Biochemist: The target is a DUF402 domain-containing protein from the Microgenomates group, possibly just one domain of it. Its site is formed mostly by strands, with a few loop residues.

Target sequence: MKIILKALRHDGTLKRTWTSYLERKIDKEIVCYTKTPLYVMFPSGERKRFPYQTREYFFQDTWFNVLEQHINGTISHWYVNIASPPTFQDNSLSYIDYDLDFVIQPDYSITEEDRDEFDLNKAYYPIDHRIEIEKAIKDIRKRTQQRLYPFQLR

The starting design, a helical minibinder: QEEAEEEKAERLLQRFQEKQRRLEDDDDDDDDDDDDAFDEAFDELFKFVQKNHSPRLLRAFIRLLYKR

Structure prediction before any mutation:
Amino acid sequence: MKIILKALRHDGTLKRTWTSYLERKIDKEIVCYTKTPLYVMFPSGERKRFPYQTREYFFQDTWFNVLEQHINGTISHWYVNIASPPTFQDNSLSYIDYDLDFVIQPDYSITEEDRDEFDLNKAYYPIDHRIEIEKAIKDIRKRTQQRLYPFQLR
Amino acid sequence: QEEAEEEKAERLLQRFQEKQRRLEDDDDDDDDDDDDAFDEAFDELFKFVQKNHSPRLLRAFIRLLYKR
Repeated sequence: MKIILKALRHDGTLKRTWTSYLERKIDKEIVCYTKTPLYVMFPSGERKRFPYQTREYFFQDTWFNVLEQHINGTISHWYVNIASPPTFQDNSLSYIDYDLDFVIQPDYSITEEDRDEFDLNKAYYPIDHRIEIEKAIKDIRKRTQQRLYPFQLR
Repeated sequence: QEEAEEEKAERLLQRFQEKQRRLEDDDDDDDDDDDDAFDEAFDELFKFVQKNHSPRLLRAFIRLLYKR
């Protein structure tokens, strides 16, 4: 089933959008995958060709989503966005992107991206969102250290 | 040696970024040449990144992919 993915800024405006396909939808998890070639569309009218095949994990219980990037049948890395749980409606999946990202390598090293952008924006987030974000950061680090789902080589 | 590898990495990063910009500006009707050029530039850069095991190079590569 074709799904339109929409990453939104906290003010509700579109940050980027792309096409994916539903793999499974269960109580607290949605998994999608992309087909190549993939083009990510921006509100500026710019598009960006993305060379990976991506498996995407969205969670209701933790405020991150995971882009598992595949090339030549091998996991290249996991790209993790600090993000609200998804809203799934009428073949559209949307989430709020909080501008804090992590890159997890196959050796399980972890790198934080865009901390300065996040620090500028966090003052405008409700306190309950900031609490969920902090929980999510700890959860990402725990799952990475313990090699827990979805950060498992296959 | 070390300077030569850094210079090659920079050339490959610049080439990939140039091919990405071309895809943004092109008319897509029945012309796959820019797509092929992008894929070749990516493959060359990716292989170099894998071979070199440099955290700095990998970070630069990730930023190039995910940032505008």

How do the two meet?

Structural biologist: The binder's first two helices lie against target K48, R49, P51, Y52 and I71, while its third helix and tail reach from K48 across H77 and Y79 to E113. All structures and outcomes here are computed, with no measured affinities behind them.

Biochemist: What does F46A do in the binder's second helix?

Structural biologist: The mutant performs about the same in silico. Alanine touches target I71 just as phenylalanine does, suggesting that the ring adds little. The starting design remains the current lead.

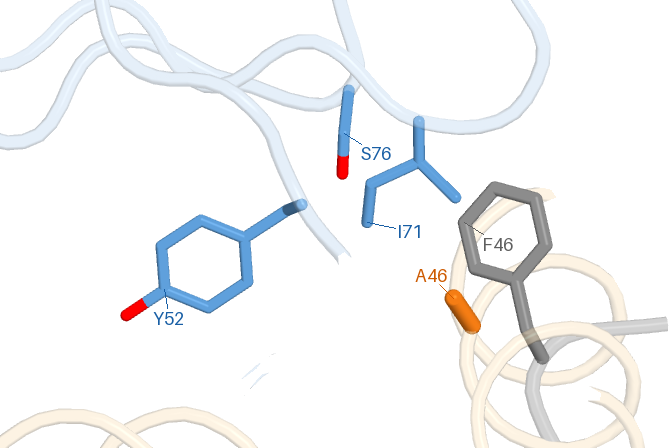
F46A near target Y52, I71 and S76, with the old side chain gray, the new one orange and target residues blue. Each close-up shows one of several predicted models, with close polar atoms joined by dashes; the text goes by what most predictions agree on, which may be fewer bonds.

Biochemist: And D35W, in the same helix?

Structural biologist: It brings a large predicted loss and is dropped. Binder D35 hydrogen-bonds to target Y39 and forms a salt bridge with R49. Tryptophan lacks the charge and may be too bulky, though the mutant has no reliable placement to confirm that.

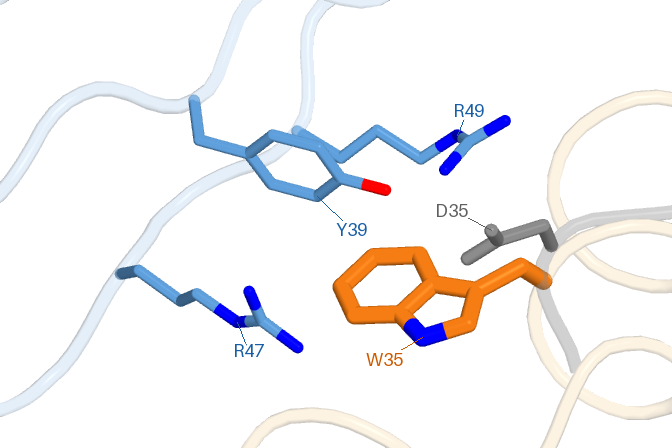
D35W with target Y39, R47 and R49.

Biochemist: What about E24T+D35Q+F42L?

Structural biologist: The modelled interface deteriorates, so the lead stands. Threonine removes an acid near target E46, but glutamine gives up the salt bridge to R49, and leucine replaces a ring lying against P51, Y52 and I71. The docking is uncertain, and the effects can't be separated.

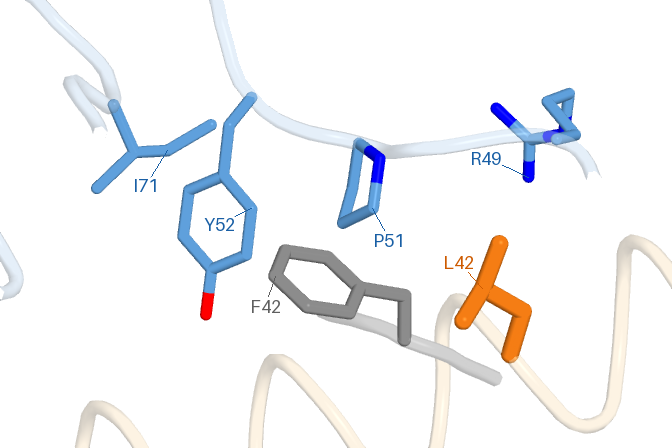
F42L with target R49, P51, Y52 and I71.

Biochemist: How does E24M+R59F fare?

Structural biologist: It underperforms in silico and is set aside. Binder R59, in the third helix, pairs with target E113, which phenylalanine cannot do. That might outweigh any relief of repulsion at binder position 24, but there is no dependable pose to judge from.

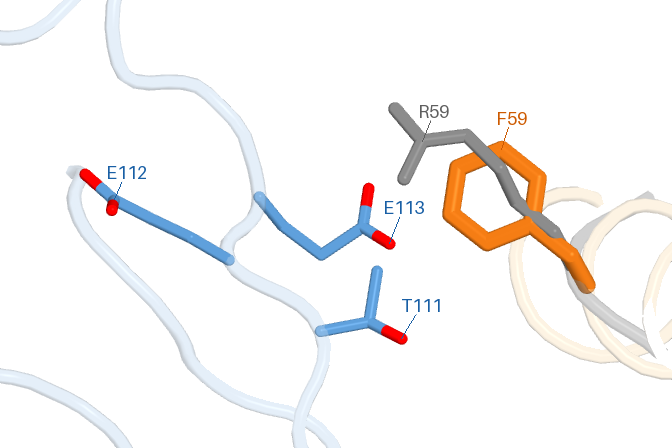
R59F with target T111, E112 and E113.

Biochemist: What happens with F42I+Y66L?

Structural biologist: This mutant is predicted to bind far more weakly and is discarded. Binder Y66 rests against target F50, H77 and Y79 and hydrogen-bonds to Q69 and H77. Leucine offers neither ring nor hydroxyl, and the binder's F42 ring goes too. Either could explain why no clear binding mode emerges.

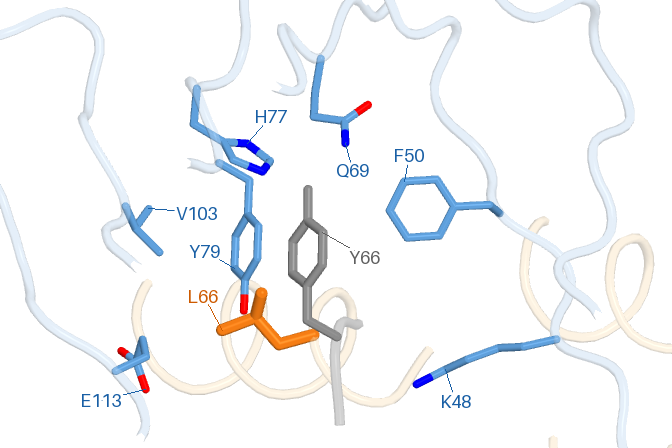
Y66L, overlaid on the earlier pose, with target F50, Q69, H77 and Y79.

Biochemist: And D35Y?

Structural biologist: That is a predicted loss, leaving the lead unchanged. Tyrosine still touches target R49 and hydrogen-bonds to R47, but the salt bridge and the bond to Y39 disappear. As with tryptophan, a large ring seems ill-suited to this spot.

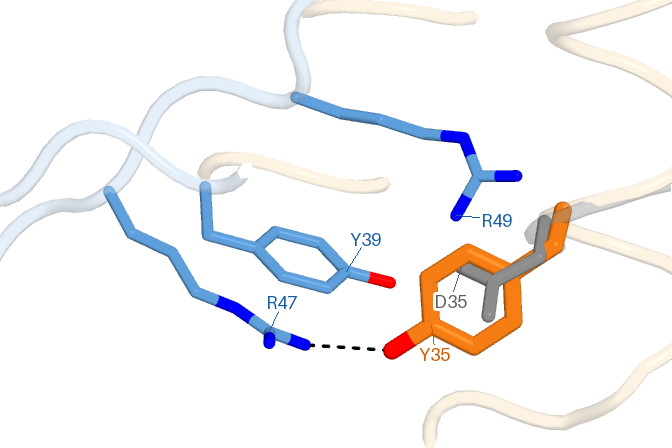
D35Y with target Y39, R47 and R49.

Biochemist: What does Y66L+R68N give?

Structural biologist: The modelled interface deteriorates sharply, and neither substitution is kept. The binder's terminal R68 normally touches target F42 and pairs with E46, whereas this mutant cannot be placed with confidence. Both mutants containing Y66L fare very poorly, which implicates the tyrosine without isolating it.

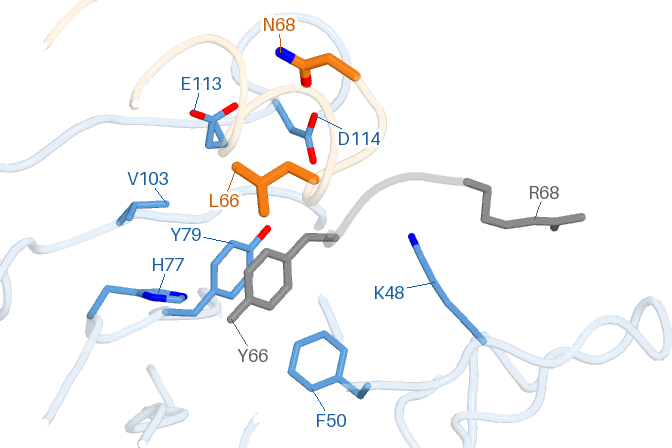
Y66L+R68N, overlaid on the earlier pose, with target K48, F50, H77 and Y79.

Biochemist: How about F46Y+R68Q?

Structural biologist: It outperforms the start in silico and becomes the current lead. Binder Y46 keeps the contact with target I71 and adds packing and a hydrogen bond at S76. Binder Q68 loses the salt bridge and only grazes target F42, E46 and K48. Elsewhere, binder D43 bonds to target N72, while D35 loses its bond to Y39. The added hydroxyl plausibly helps, though the pair shares the credit.

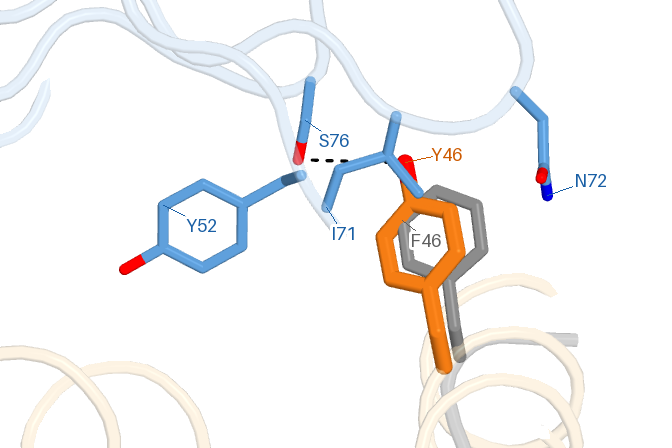
F46Y with target Y52, I71, N72 and S76.

Biochemist: What comes of E24R+D43M+L58H?

Structural biologist: The modelled interface improves, and all three go into the new lead. In the first helix, binder R24 turns a like-charge encounter with target E46 into a salt bridge. Binder M43 trades the hydrogen bond to target N72 for packing against I71 and N72. Binder H58 has no stable partner, where leucine touched target Q105. Better charge matching and nonpolar contact could both contribute.

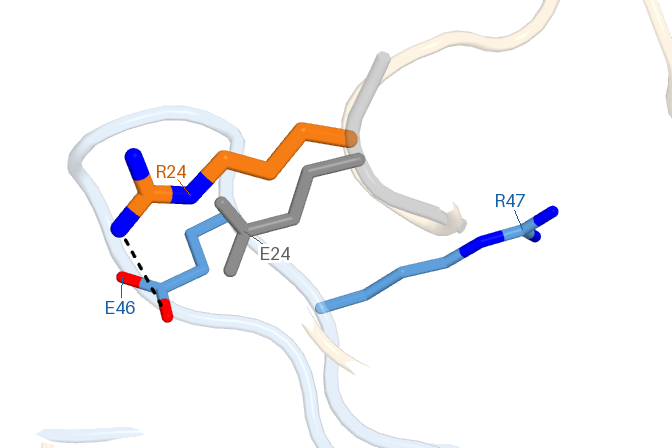
E24R with target E46 and R47.

Biochemist: And D26S+F38W+F42M?

Structural biologist: The predicted loss is large, so the lead holds. Binder position 26, in a loop, has no steady contact either way. However, W38 loses the phenylalanine's contact with target R49, and M42 no longer meets P51, Y52 or I71. The binder shifts, and its Q20 and L23 lose their contacts at target K48 and R49. The two phenylalanines probably help seat the second helix.

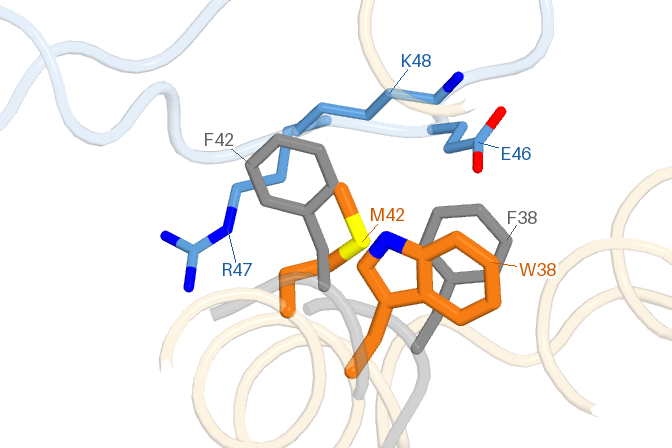
F38W+F42M, with the old binder overlaid on the new pose, near target E46, R47 and K48.

Biochemist: What does D35S+R59L do?

Structural biologist: It is predicted to bind more tightly and takes over as lead. Binder D35 was by now only touching target R49, and serine restores a hydrogen bond to Y39. Binder L59 exchanges the salt bridge with target E113 for packing against V103 and T111, which suits an aliphatic side chain. The pose also moves, letting binder H58 bond to target S76 and the P55 backbone to Q105, so the gain may be spread across the interface.

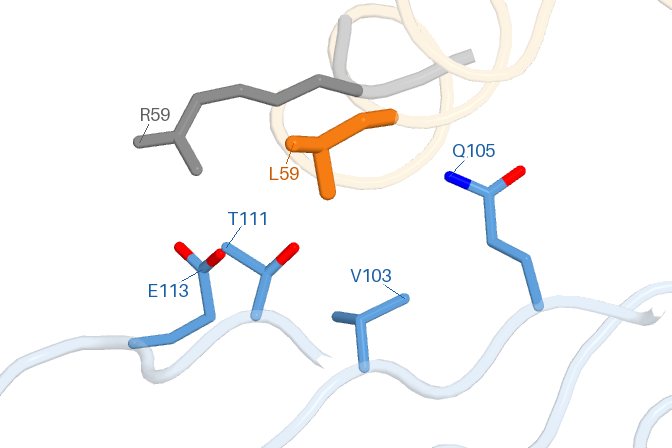
R59L, with the old binder overlaid on the new pose, near target V103, Q105, T111 and E113.

Biochemist: What about I62V+L65Y, in the third helix?

Structural biologist: The mutant underperforms by a wide margin in silico and is not retained. The shorter binder V62 keeps target H77 and V103 but loses Y79. Binder Y65 adds hydrogen bonds to the backbone of target R49 and F50, yet the tail loses its K67 backbone bond to target K48 and its Q68 contact with target F42. Poorer packing or a displaced tail might be responsible, though the contacts hardly explain so large a drop.

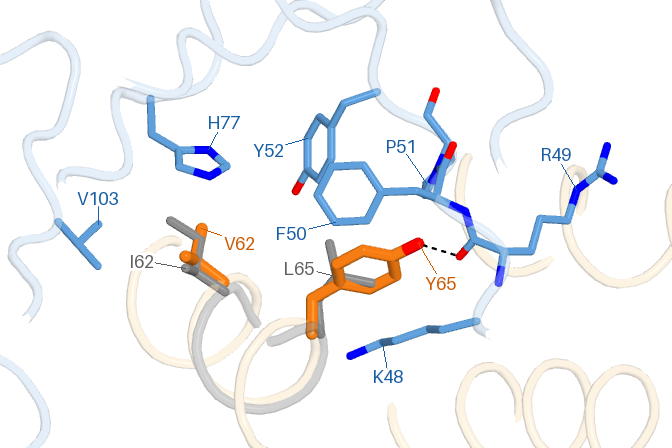
I62V+L65Y with target K48, R49, F50, P51, Y52, H77 and V103.

Biochemist: How does R24F+Y46I+I62F turn out?

Structural biologist: Weaker binding is predicted, and the lead stays. Binder F24 loses an already faint contact with target E46, while I46 leaves I71 and merely brushes Y52 and S76. In a shifted pose, binder F62 abandons target H77 and Y79, lying against V103, T111 and the acidic D101, E112 and E113. Those acids seem poor company for a nonpolar ring.

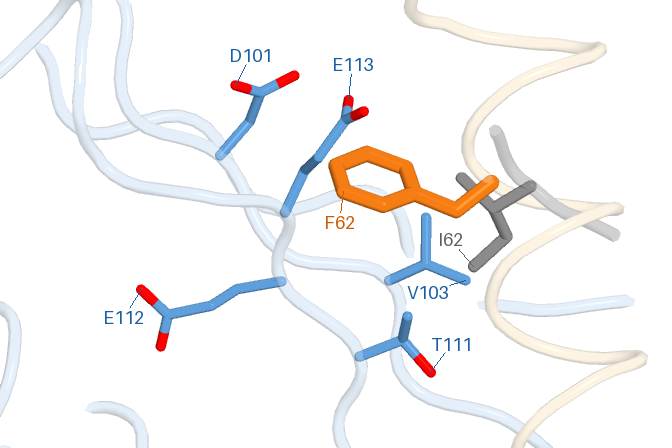
I62F, with the old binder overlaid on the new pose, near target D101, V103, T111, E112 and E113.

Biochemist: And Y46K+Q68F?

Structural biologist: A steep predicted loss rules it out. Binder Y46 lies against target I71 and S76, and Q68 against target F42. A charge beside I71 may be unwelcome, or the terminal ring may disturb the tail, but the new pose is too uncertain to tell.

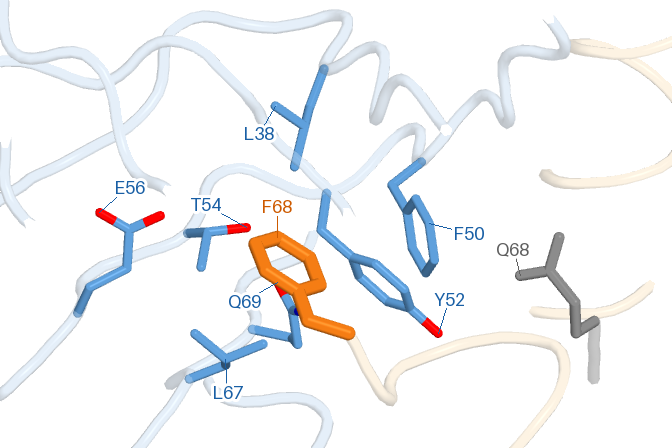
Q68F, overlaid on the earlier pose, with target L38, F50, Y52 and Q69.

Biochemist: What is the result of D39Q+I62Q+L65M?

Structural biologist: The modelled interface deteriorates greatly, and the lead is unchanged. Binder Q39 forfeits the salt bridge to target R49. Binder Q62 bonds to target E113 but leaves H77 and Y79, while M65 keeps the backbone bond to K48. The pose shifts, breaking the hydrogen bonds of binder P55 and H58. Every replacement of binder I62 loses contact with target Y79 and accompanies a loss, hinting that isoleucine fits well, though none is tested alone.

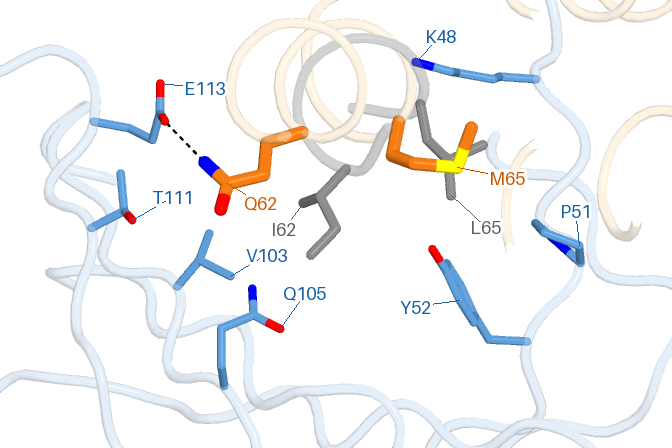
I62Q+L65M with target K48, P51, Y52, V103, T111 and E113.

Biochemist: What does F61L do?

Structural biologist: It yields a predicted gain and is carried forward. Neither side chain at this third-helix position steadily touches the target, although binder L65 moves from target F50 to P51. The contacts don't explain the gain, which might arise from packing within the binder.

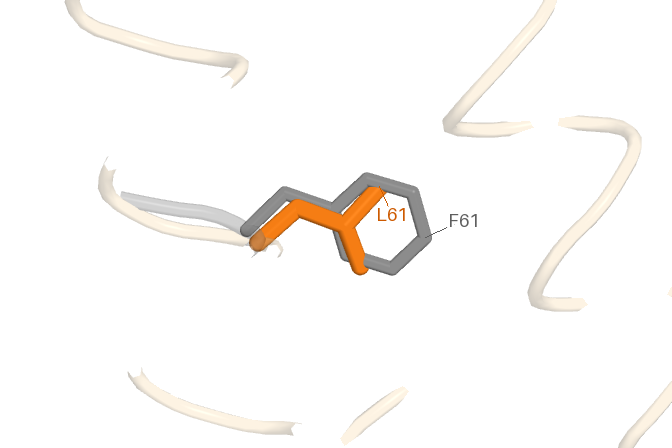
F61L, with no target residue close enough to be drawn.

Biochemist: Which design is best overall?

Structural biologist: That one, carrying E24R+D35S+D43M+F46Y+L58H+R59L+F61L+R68Q. It far outperforms the start in silico, with a confidently modelled interface.

Its sequence: QEEAEEEKAERLLQRFQEKQRRLRDDDDDDDDDDSDAFDEAFMELYKFVQKNHSPRLHLALIRLLYKQ

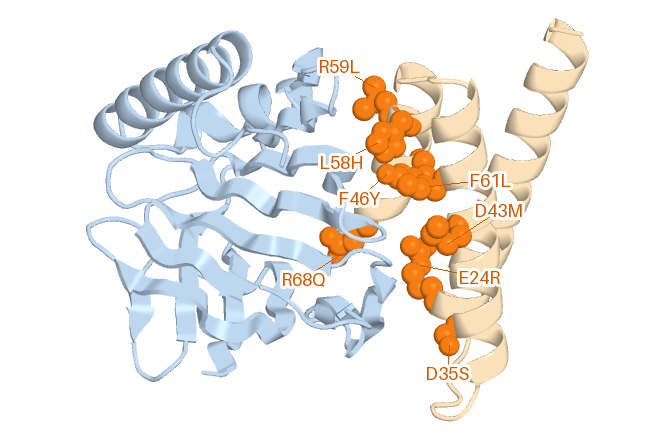
The final complex, with the target pale blue, the binder pale orange and side chains that differ from the start as orange spheres.

Biochemist: So what does this target want from a binder?

Structural biologist: The predictions favor aromatic and aliphatic packing, supported by well-placed polar bonds. In the second helix, binder F38 and F42 cover target R49, P51, Y52 and I71, M43 and Y46 extend that surface along I71 and S76, and D39 supplies an acid for R49. In the third, binder L59 and I62 provide aliphatic contact around target V103, while Y66 brings a ring and hydroxyl to F50, Q69, H77 and Y79. Binder H58 bonds to target S76 and Q105, R63 pairs with E113, and the backbones of L65 and K67 hold K48.

They also favor a small residue at binder position 35 and leucine over phenylalanine at 61. Arginine at binder position 24 is less certain, since it ends up near target K48 without its salt bridge to E46.

The clearest thing to avoid is a large ring at binder position 35. Replacing binder F42, I62 or Y66, or putting lysine at 46, also looks unfavorable in the predictions, although that evidence comes entirely from combined substitutions.